The target is a bacterial SpoU-type tRNA/rRNA methyltransferase domain-containing protein.

Target sequence: MKKYVILHNIRSRHNVGAIFRTCDGAGVSKIFLTGYTPAPIDRFGRVVGEIKKTSLGASEMVEWEQTDDARSIIRLLQDKGAIVVAVEQAPNSISLYDFDEPKNIAYVFGNEITGVESEVLAECDGIIEIPMAGQKESLNVSSTVAIVLFQKPA

Starting nanobody, numbered sequentially along the chain: EVQLLESGGGLVQPGGSLRLSCAASGFTIYNYVMSWVRQAPGKGPEWVSGIFRGVDNTYYAASVKGRFTISRDNSKNTLYLQMNSLRAEDTAVYYCARLKNLFLSGELEPRGQGTLVTVSS

Backbone model:
């Protein structure tokens, strides 16, 4: 079983760092940082301290790659046999609790406010959501990642 | 040439069962997201069930979960929908579709002519 994570247009370095820590704990094979998602290494080759600190060093342990184009990464993963699903509150999504996780899977997580845009969703194989019982329409993206990656109880 | 041919529809009483088939040619169904979509008279298309490409994981609309089962036979390049405990509201033309996404309908991907299912006493 291989798991991949695509972080598309995540704004917050704090969220990226927390997600790296979660991905290390979940055994994620690779993280793709797409669009304007900040990377652990800046354009000058410098370590981004906030990401390193919030990840507790996981940003140096989990393989990652940065690219502008989420759709190209989605297609690449699909060509390698992965099922790619977006995690989004959307019409016609599957509840996470009805989702039977494929053995080779990639999850797309989007912007903290605006989610995943339609062009990227259209490239995915499907959309899953975490059902919400309260007044809030969504969770912090780092919490969403944790729930999805640890969806199966021990 | 890509073609999809649905069959197995008919008239059935409430509580009855039918098995729909979709014979595909011109492509390998295992390599694509495949779905059943239905259209009741005077209504828009409704996604019913889907199966991911390259795996056996299956998904269902809430209205049919527990009653319908999607499957495929890769050696025959054929998609199936086993429909049990049929209800009057299941009356529709059923289409086999090659979709880009399990939950989007109406893509420009090929679909067949459909097969009519009528559930009536």
């Amino acid at each position: 079983m291989k798991k991949y994570v695509i972080l598309h247009n995540i704004r917050s370095r704090h969220n990226v760092g927390a997600i790296f820590r979660t991905c290390d704990g979940a055994g994620v094979s690779k993280i793709f940082l797409t669009g304007y998602t900040p990377a652990p290494i800046d354009r000058f080759g410098r370590v981004v301290g906030e990401i390193k600190k919030t990840s507790l060093g996981a940003s140096e342990m989990v393989e990652w790659e940065q690219t502008d184009d989420a759709r190209s990464i989605i297609r690449l993963l699909q060509d390698k046999g992965a099922i790619v699903v977006a995690v989004e509150q959307a019409p016609n999504s599957i509840s996470l609790y009805d989702f039977d996780e494929p053995k080779n899977i990639a999850y797309v997580f989007g912007n903290e406010i605006t989610g995943v845009e339609s062009e990227v969703l259209a490239e995915c194989d499907g959309i899953i959501e975490i059902p919400m019982a309260g007044q809030k329409e969504s969770l912090n993206v780092s919490s969403t990642v944790a729930i999805v990656l640890f969806q199966k109880p021990a | 040439e890509v073609q999809l041919l649905e069959s197995g529809g008919g008239l059935v009483q409430p509580g009855g069962s039918l098995r729909l088939s979709c014979a595909a040619s011109g492509f390998t169904i295992y390599n694509y997201v495949m779905s059943w979509v239905r259209q009741a008279p005077g209504k828009g298309p409704e996604w019913v069930s889907g199966i991911f490409r390259g795996v056996d994981n299956t998904y269902y609309a809430a209205s049919v979960k527990g009653r319908f089962t999607i499957s495929r036979d890769n050696s025959k390049n054929t998609l199936y929908l086993q429909m049990n405990s049929l209800r009057a509201e299941d009356t529709a033309v059923y289409y086999c579709a090659r979709l880009k996404n399990l939950f989007l309908s109406g893509e420009l991907e090929p679909r067949g002519q459909g097969t009519l299912v009528t559930v009536s006493s």

Every structure and every effect on binding described here is computed, not measured.

The first variant makes two replacements in the nanobody's CDR3, K to H at position 100 and L to H at position 102. K100 forms a salt bridge with target E123, and the backbone of L102 hydrogen-bonds to that of target D125. The pair is predicted to weaken binding greatly, so the start remains the running best. The variant cannot be placed reliably on the target. Histidine, short and mostly neutral, is probably a poor partner for E123, but the two effects cannot be separated.

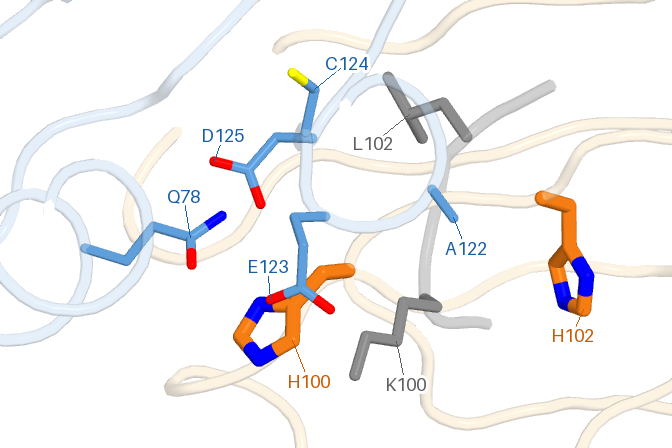
K to H at position 100 and L to H at position 102, with old side chains gray, new ones orange, and target residues including E123 and D125 blue. In every panel, a dashed line is a polar contact in that particular model; the text counts only contacts that most of the models share.

In CDR2, Y to P at position 59 replaces a tyrosine that rests against target I94 and F99 and hydrogen-bonds to the backbone of target D100. Binding is predicted to weaken sharply. No dependable bound structure emerges; proline lacks the reach to cover this hydrophobic patch and may also distort the nanobody's strand.

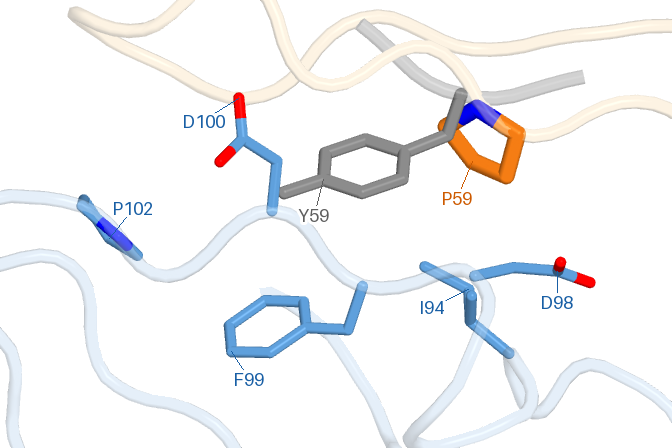
Y to P at position 59, beside target I94, F99 and D100.

L to G at position 108 removes a CDR3 side chain that has no lasting contact with the target. This is predicted to strengthen binding, and the variant becomes the running best. Glycine also stays clear of the target, but binder L102 now meets target I94. The benefit is probably indirect, with a more flexible backbone letting the loop settle differently.

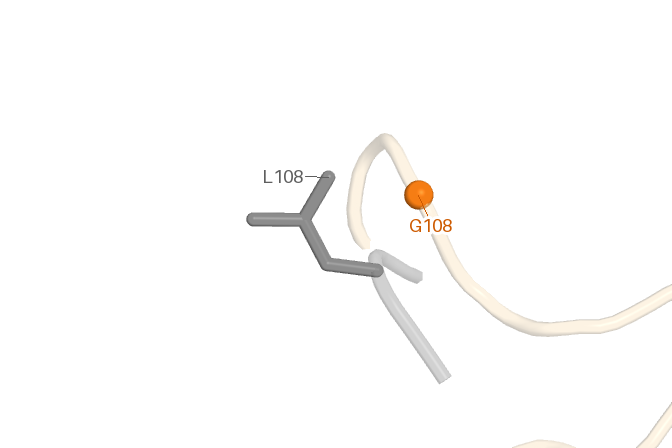
L to G at position 108, with no target residue near enough to show.

R to N at position 53 alters a CDR2 arginine that lies against target Q78 and I83, hydrogen-bonds to the backbone of target A82 and forms a salt bridge with target D125. The replacement is predicted to weaken binding greatly. Its bound geometry is uncertain, but asparagine presumably has neither the length nor the charge to maintain these interactions.

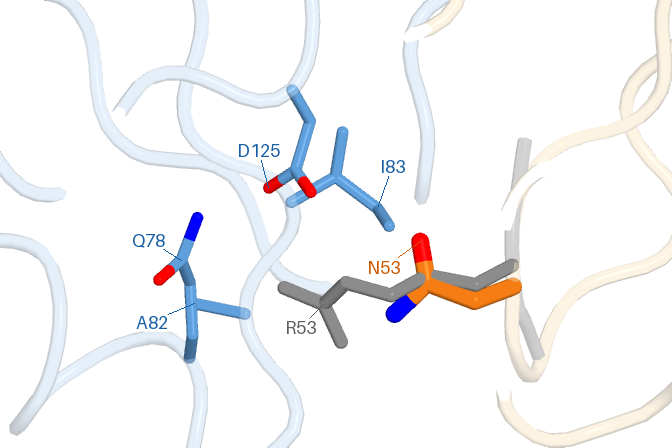
R to N at position 53, among target Q78, A82, I83 and D125.

The next variant combines N to F at position 57 with F to M at position 103. N57 hydrogen-bonds to both the backbone and side chain of target D100 and touches target P102, while F103 lies against target N92, S93 and I127. Predicted binding weakens severely, and the new contacts cannot be assigned. Phenylalanine cannot reproduce the hydrogen bonds of N57, a plausible cause, although methionine may contribute.

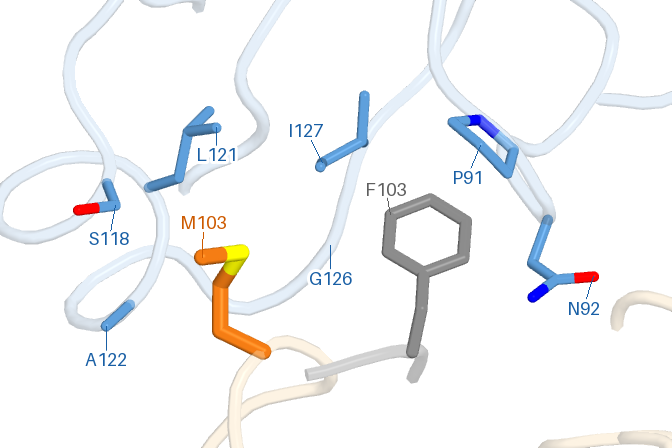
F to M at position 103, with the variant overlaid on the earlier design's pose, near target N92, G126 and I127.

Y to W at position 59 comes together with F to Y at position 103. The old tyrosine contacts target I94, F99 and D100, and the old phenylalanine contacts target N92, S93 and I127. The combination is predicted to weaken binding. Without a reliable complex the cause stays open, though keeping both positions aromatic is evidently not enough.

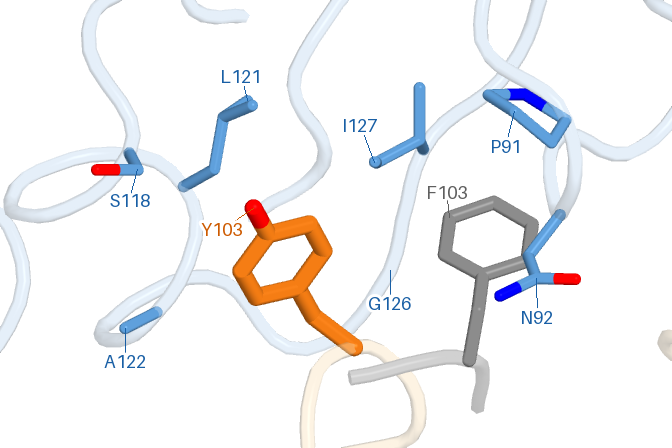
F to Y at position 103, near target N92, G126 and I127.

N to Y at position 101 changes a CDR3 asparagine that hydrogen-bonds to the target backbone at A122 and C124 and leans on target D125. This is predicted to weaken binding greatly. The nanobody finds no well-defined position, perhaps because a ring is too bulky for a site so near the target's main chain.

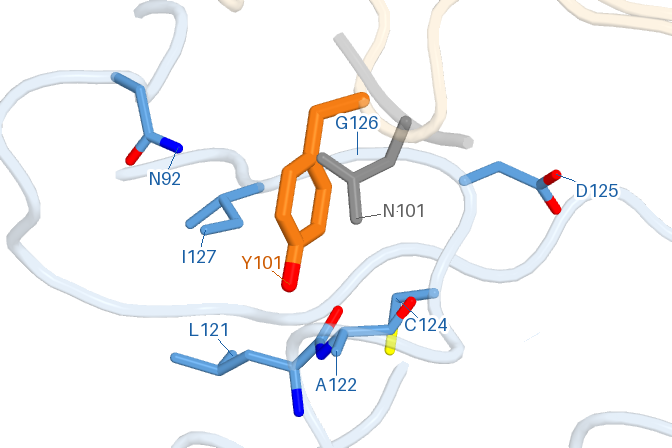
N to Y at position 101, beside target A122, C124 and D125.

In CDR1, I to V at position 29 shortens a residue with no persistent target contact. Predicted binding is essentially unchanged, and the running best keeps isoleucine. Valine makes no contact either. Binder N101 loses its hydrogen bond to target A122, which suggests that this particular bond is dispensable.

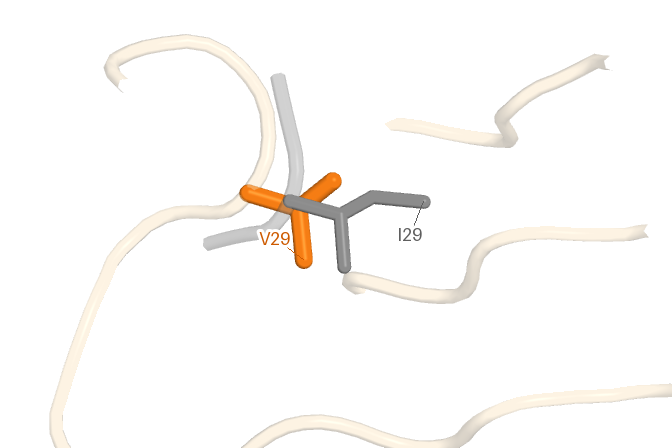
I to V at position 29, with no target residue close enough to draw.

N to Y at position 57 replaces the asparagine that bonds to target D100 and touches target P102, this time alone. Binding is predicted to weaken sharply, and no trustworthy arrangement results. Both variants with a ring here fare badly, consistent with a need for a compact polar group beside D100.

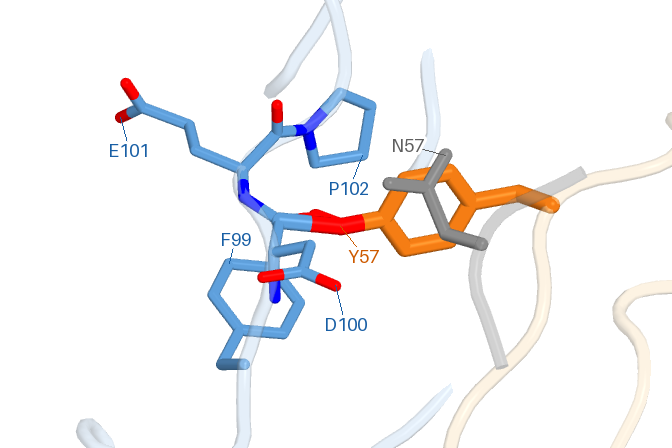
N to Y at position 57, facing target F99, D100, E101 and P102.

Another variant pairs N to S at position 101 with L to I at position 102. N101 engages target A122, C124 and D125; L102 touches target I94 and shares a backbone hydrogen bond with D125. Together the replacements are predicted to weaken binding. Serine keeps the bonds to A122 and C124 but no longer rests on D125, while isoleucine gives up the leucine's interactions and meets target G126. Branching close to the main chain may disturb the backbone pairing, though the smaller serine could also be responsible.

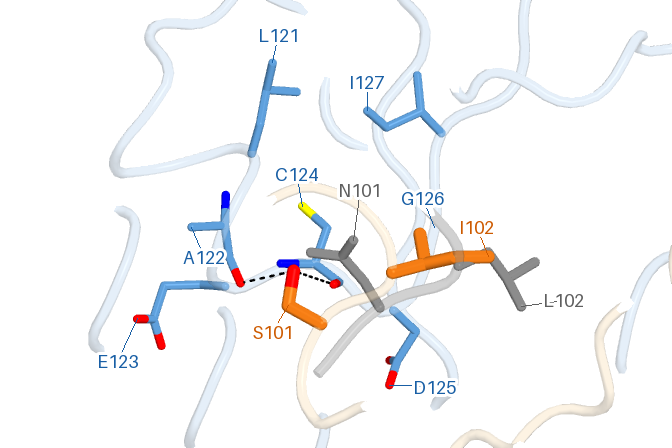
N to S at position 101 and L to I at position 102, along target L121 to I127.

T to A at position 58 trims a CDR2 residue that does not consistently touch the target. It leaves predicted binding about the same and is not carried forward. Alanine likewise makes no contact, so this side chain probably points away from the surface that its neighbours engage.

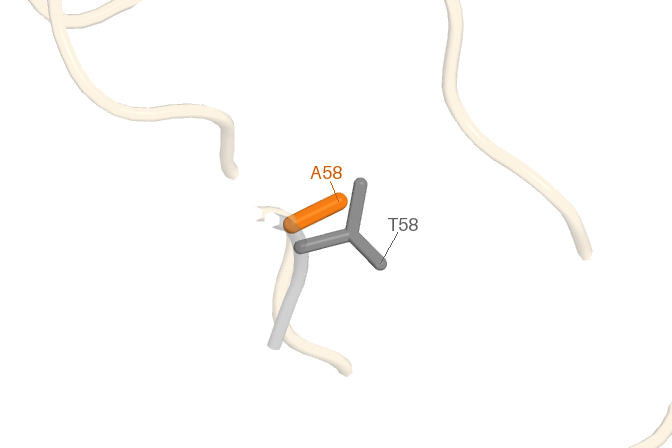
T to A at position 58, with no target residue within drawing range.

N to K at position 101 puts a long, charged side chain in place of the asparagine that contacts target A122, C124 and D125. The replacement is predicted to weaken binding greatly. No bound structure can be trusted. Despite the acidic target residues nearby, lysine may, like tyrosine, be too large for this site.

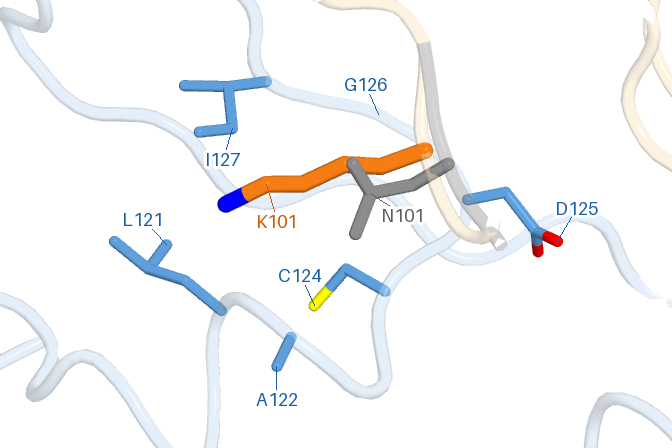
N to K at position 101, near target A122, C124 and D125.

V to N at position 33 changes a CDR1 valine that only grazes target D125. This is predicted to strengthen binding greatly, and N33 joins G108 in the running best. The new amide hydrogen-bonds to D125, probably satisfying a carboxylate to which valine offers no polar partner. Elsewhere, binder F52, N101 and L104 gain contact with target F99, G126 and I127, respectively, while binder N101 loses its bond to target A122 and binder L102 leaves target I94.

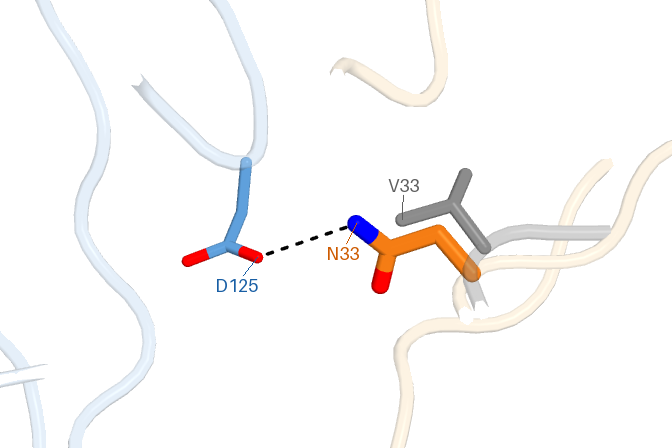
V to N at position 33, next to target D125.

N to E at position 57 is combined with F to W at position 103. N57 bonds to target D100 and touches target P102, and F103 now lies against target N92, I94, G126 and I127. The pair is predicted to weaken binding. Tryptophan retains the ring's contacts and adds a hydrogen bond to the I127 backbone. Glutamate still touches D100 and P102, but loses the hydrogen bonds and brings its negative charge beside that of D100, making it the likelier cause.

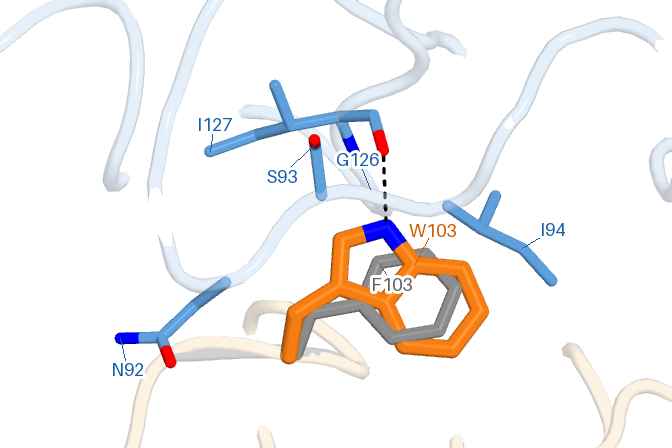
F to W at position 103, against target N92, I94, G126 and I127.

I to V at position 29 is tried again, now with N33 present and the isoleucine still out of contact with the target. Predicted binding holds level, and the running best stands. Valine adds no contact, as expected for a conservative change outside the interface.

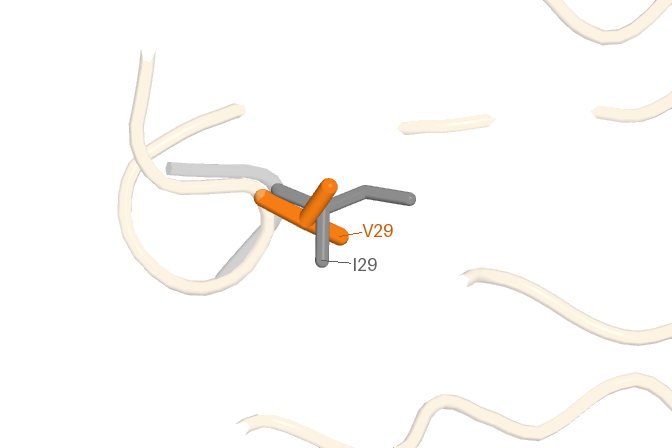
I to V at position 29, with no target residue near enough to appear.

Y to L at position 59 accompanies F to Q at position 103. Y59 lies against target I94, F99 and D100 and bonds to the D100 backbone; F103 covers target N92, I94, G126 and I127. The variant is predicted to strengthen binding and becomes the running best. Leucine keeps the contacts with I94 and F99, while glutamine lies against N92 and I127, hydrogen-bonds to their backbones and bonds to N92 through its own backbone. In the binder's framework, W47 gains contact with target N92 and K65 with target D98, although binder N101 draws away from target D125 and G126. Leucine plausibly suffices for the hydrophobic patch while glutamine satisfies exposed polar groups, but neither can be credited alone.

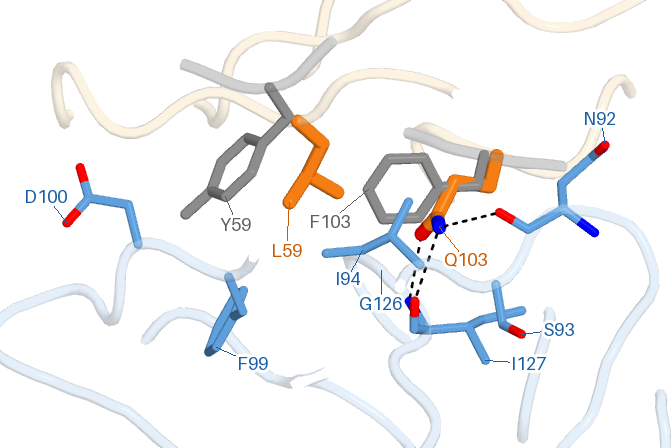
Y to L at position 59 and F to Q at position 103, with target N92, I94, F99 and I127.

K to G at position 100 removes a lysine that hydrogen-bonds to target Q78 and forms a salt bridge with target E123. Predicted binding is about the same, and the running best retains lysine. Glycine only brushes target A122, C124 and D125. The salt bridge therefore seems to add little here, and the earlier result with two histidines may owe more to a poorly fitting ring or to position 102 than to lost charge.

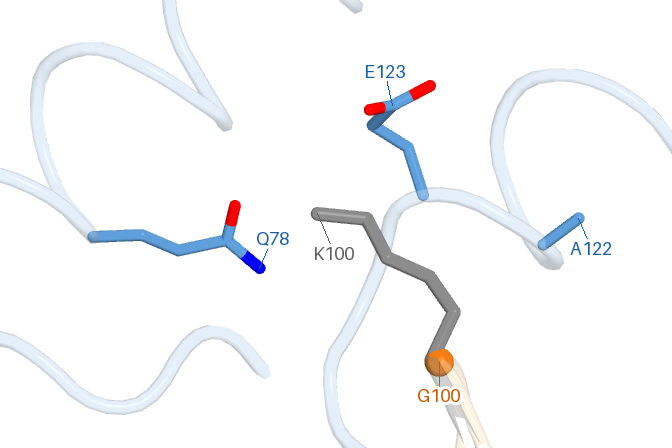
K to G at position 100, near target Q78, A122 and E123.

The best design overall carries V to N at position 33, Y to L at position 59, F to Q at position 103 and L to G at position 108. Together these are predicted to strengthen binding greatly over the start, with a confidently modelled interface.

Final sequence: EVQLLESGGGLVQPGGSLRLSCAASGFTIYNYNMSWVRQAPGKGPEWVSGIFRGVDNTLYAASVKGRFTISRDNSKNTLYLQMNSLRAEDTAVYYCARLKNLQLSGEGEPRGQGTLVTVSS

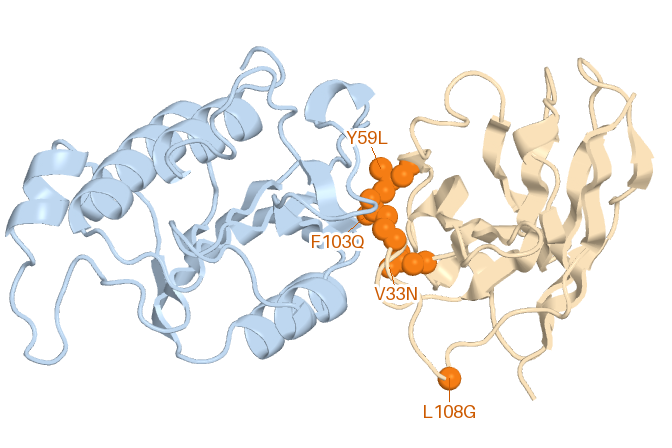
The whole final complex, with the target pale blue, the nanobody pale orange and the side chains that differ from the start as orange spheres.

The predictions favor a binder that surrounds target D125 with polar partners: asparagine at position 33, a long, positive arginine at 53 and the backbone of residue 102. They also favor asparagine at 57 for target D100 and at 101 for the target backbone around C124. Hydrophobic contact comes from binder F52 and V55 on target I83, positions not varied here, and from position 59 on target I94 and F99. Leucine serves there when paired with glutamine at 103, which bonds to target N92 and I127. Glycine at 108 appears to help indirectly, whereas valine at 29, alanine at 58 and glycine at 100 make little difference. The predictions argue against proline at 59, a short neutral residue at 53, large side chains at 101 and an aromatic ring at 57. On the less certain evidence of paired replacements, they also disfavor a negative charge at 57 and histidine or isoleucine at 102.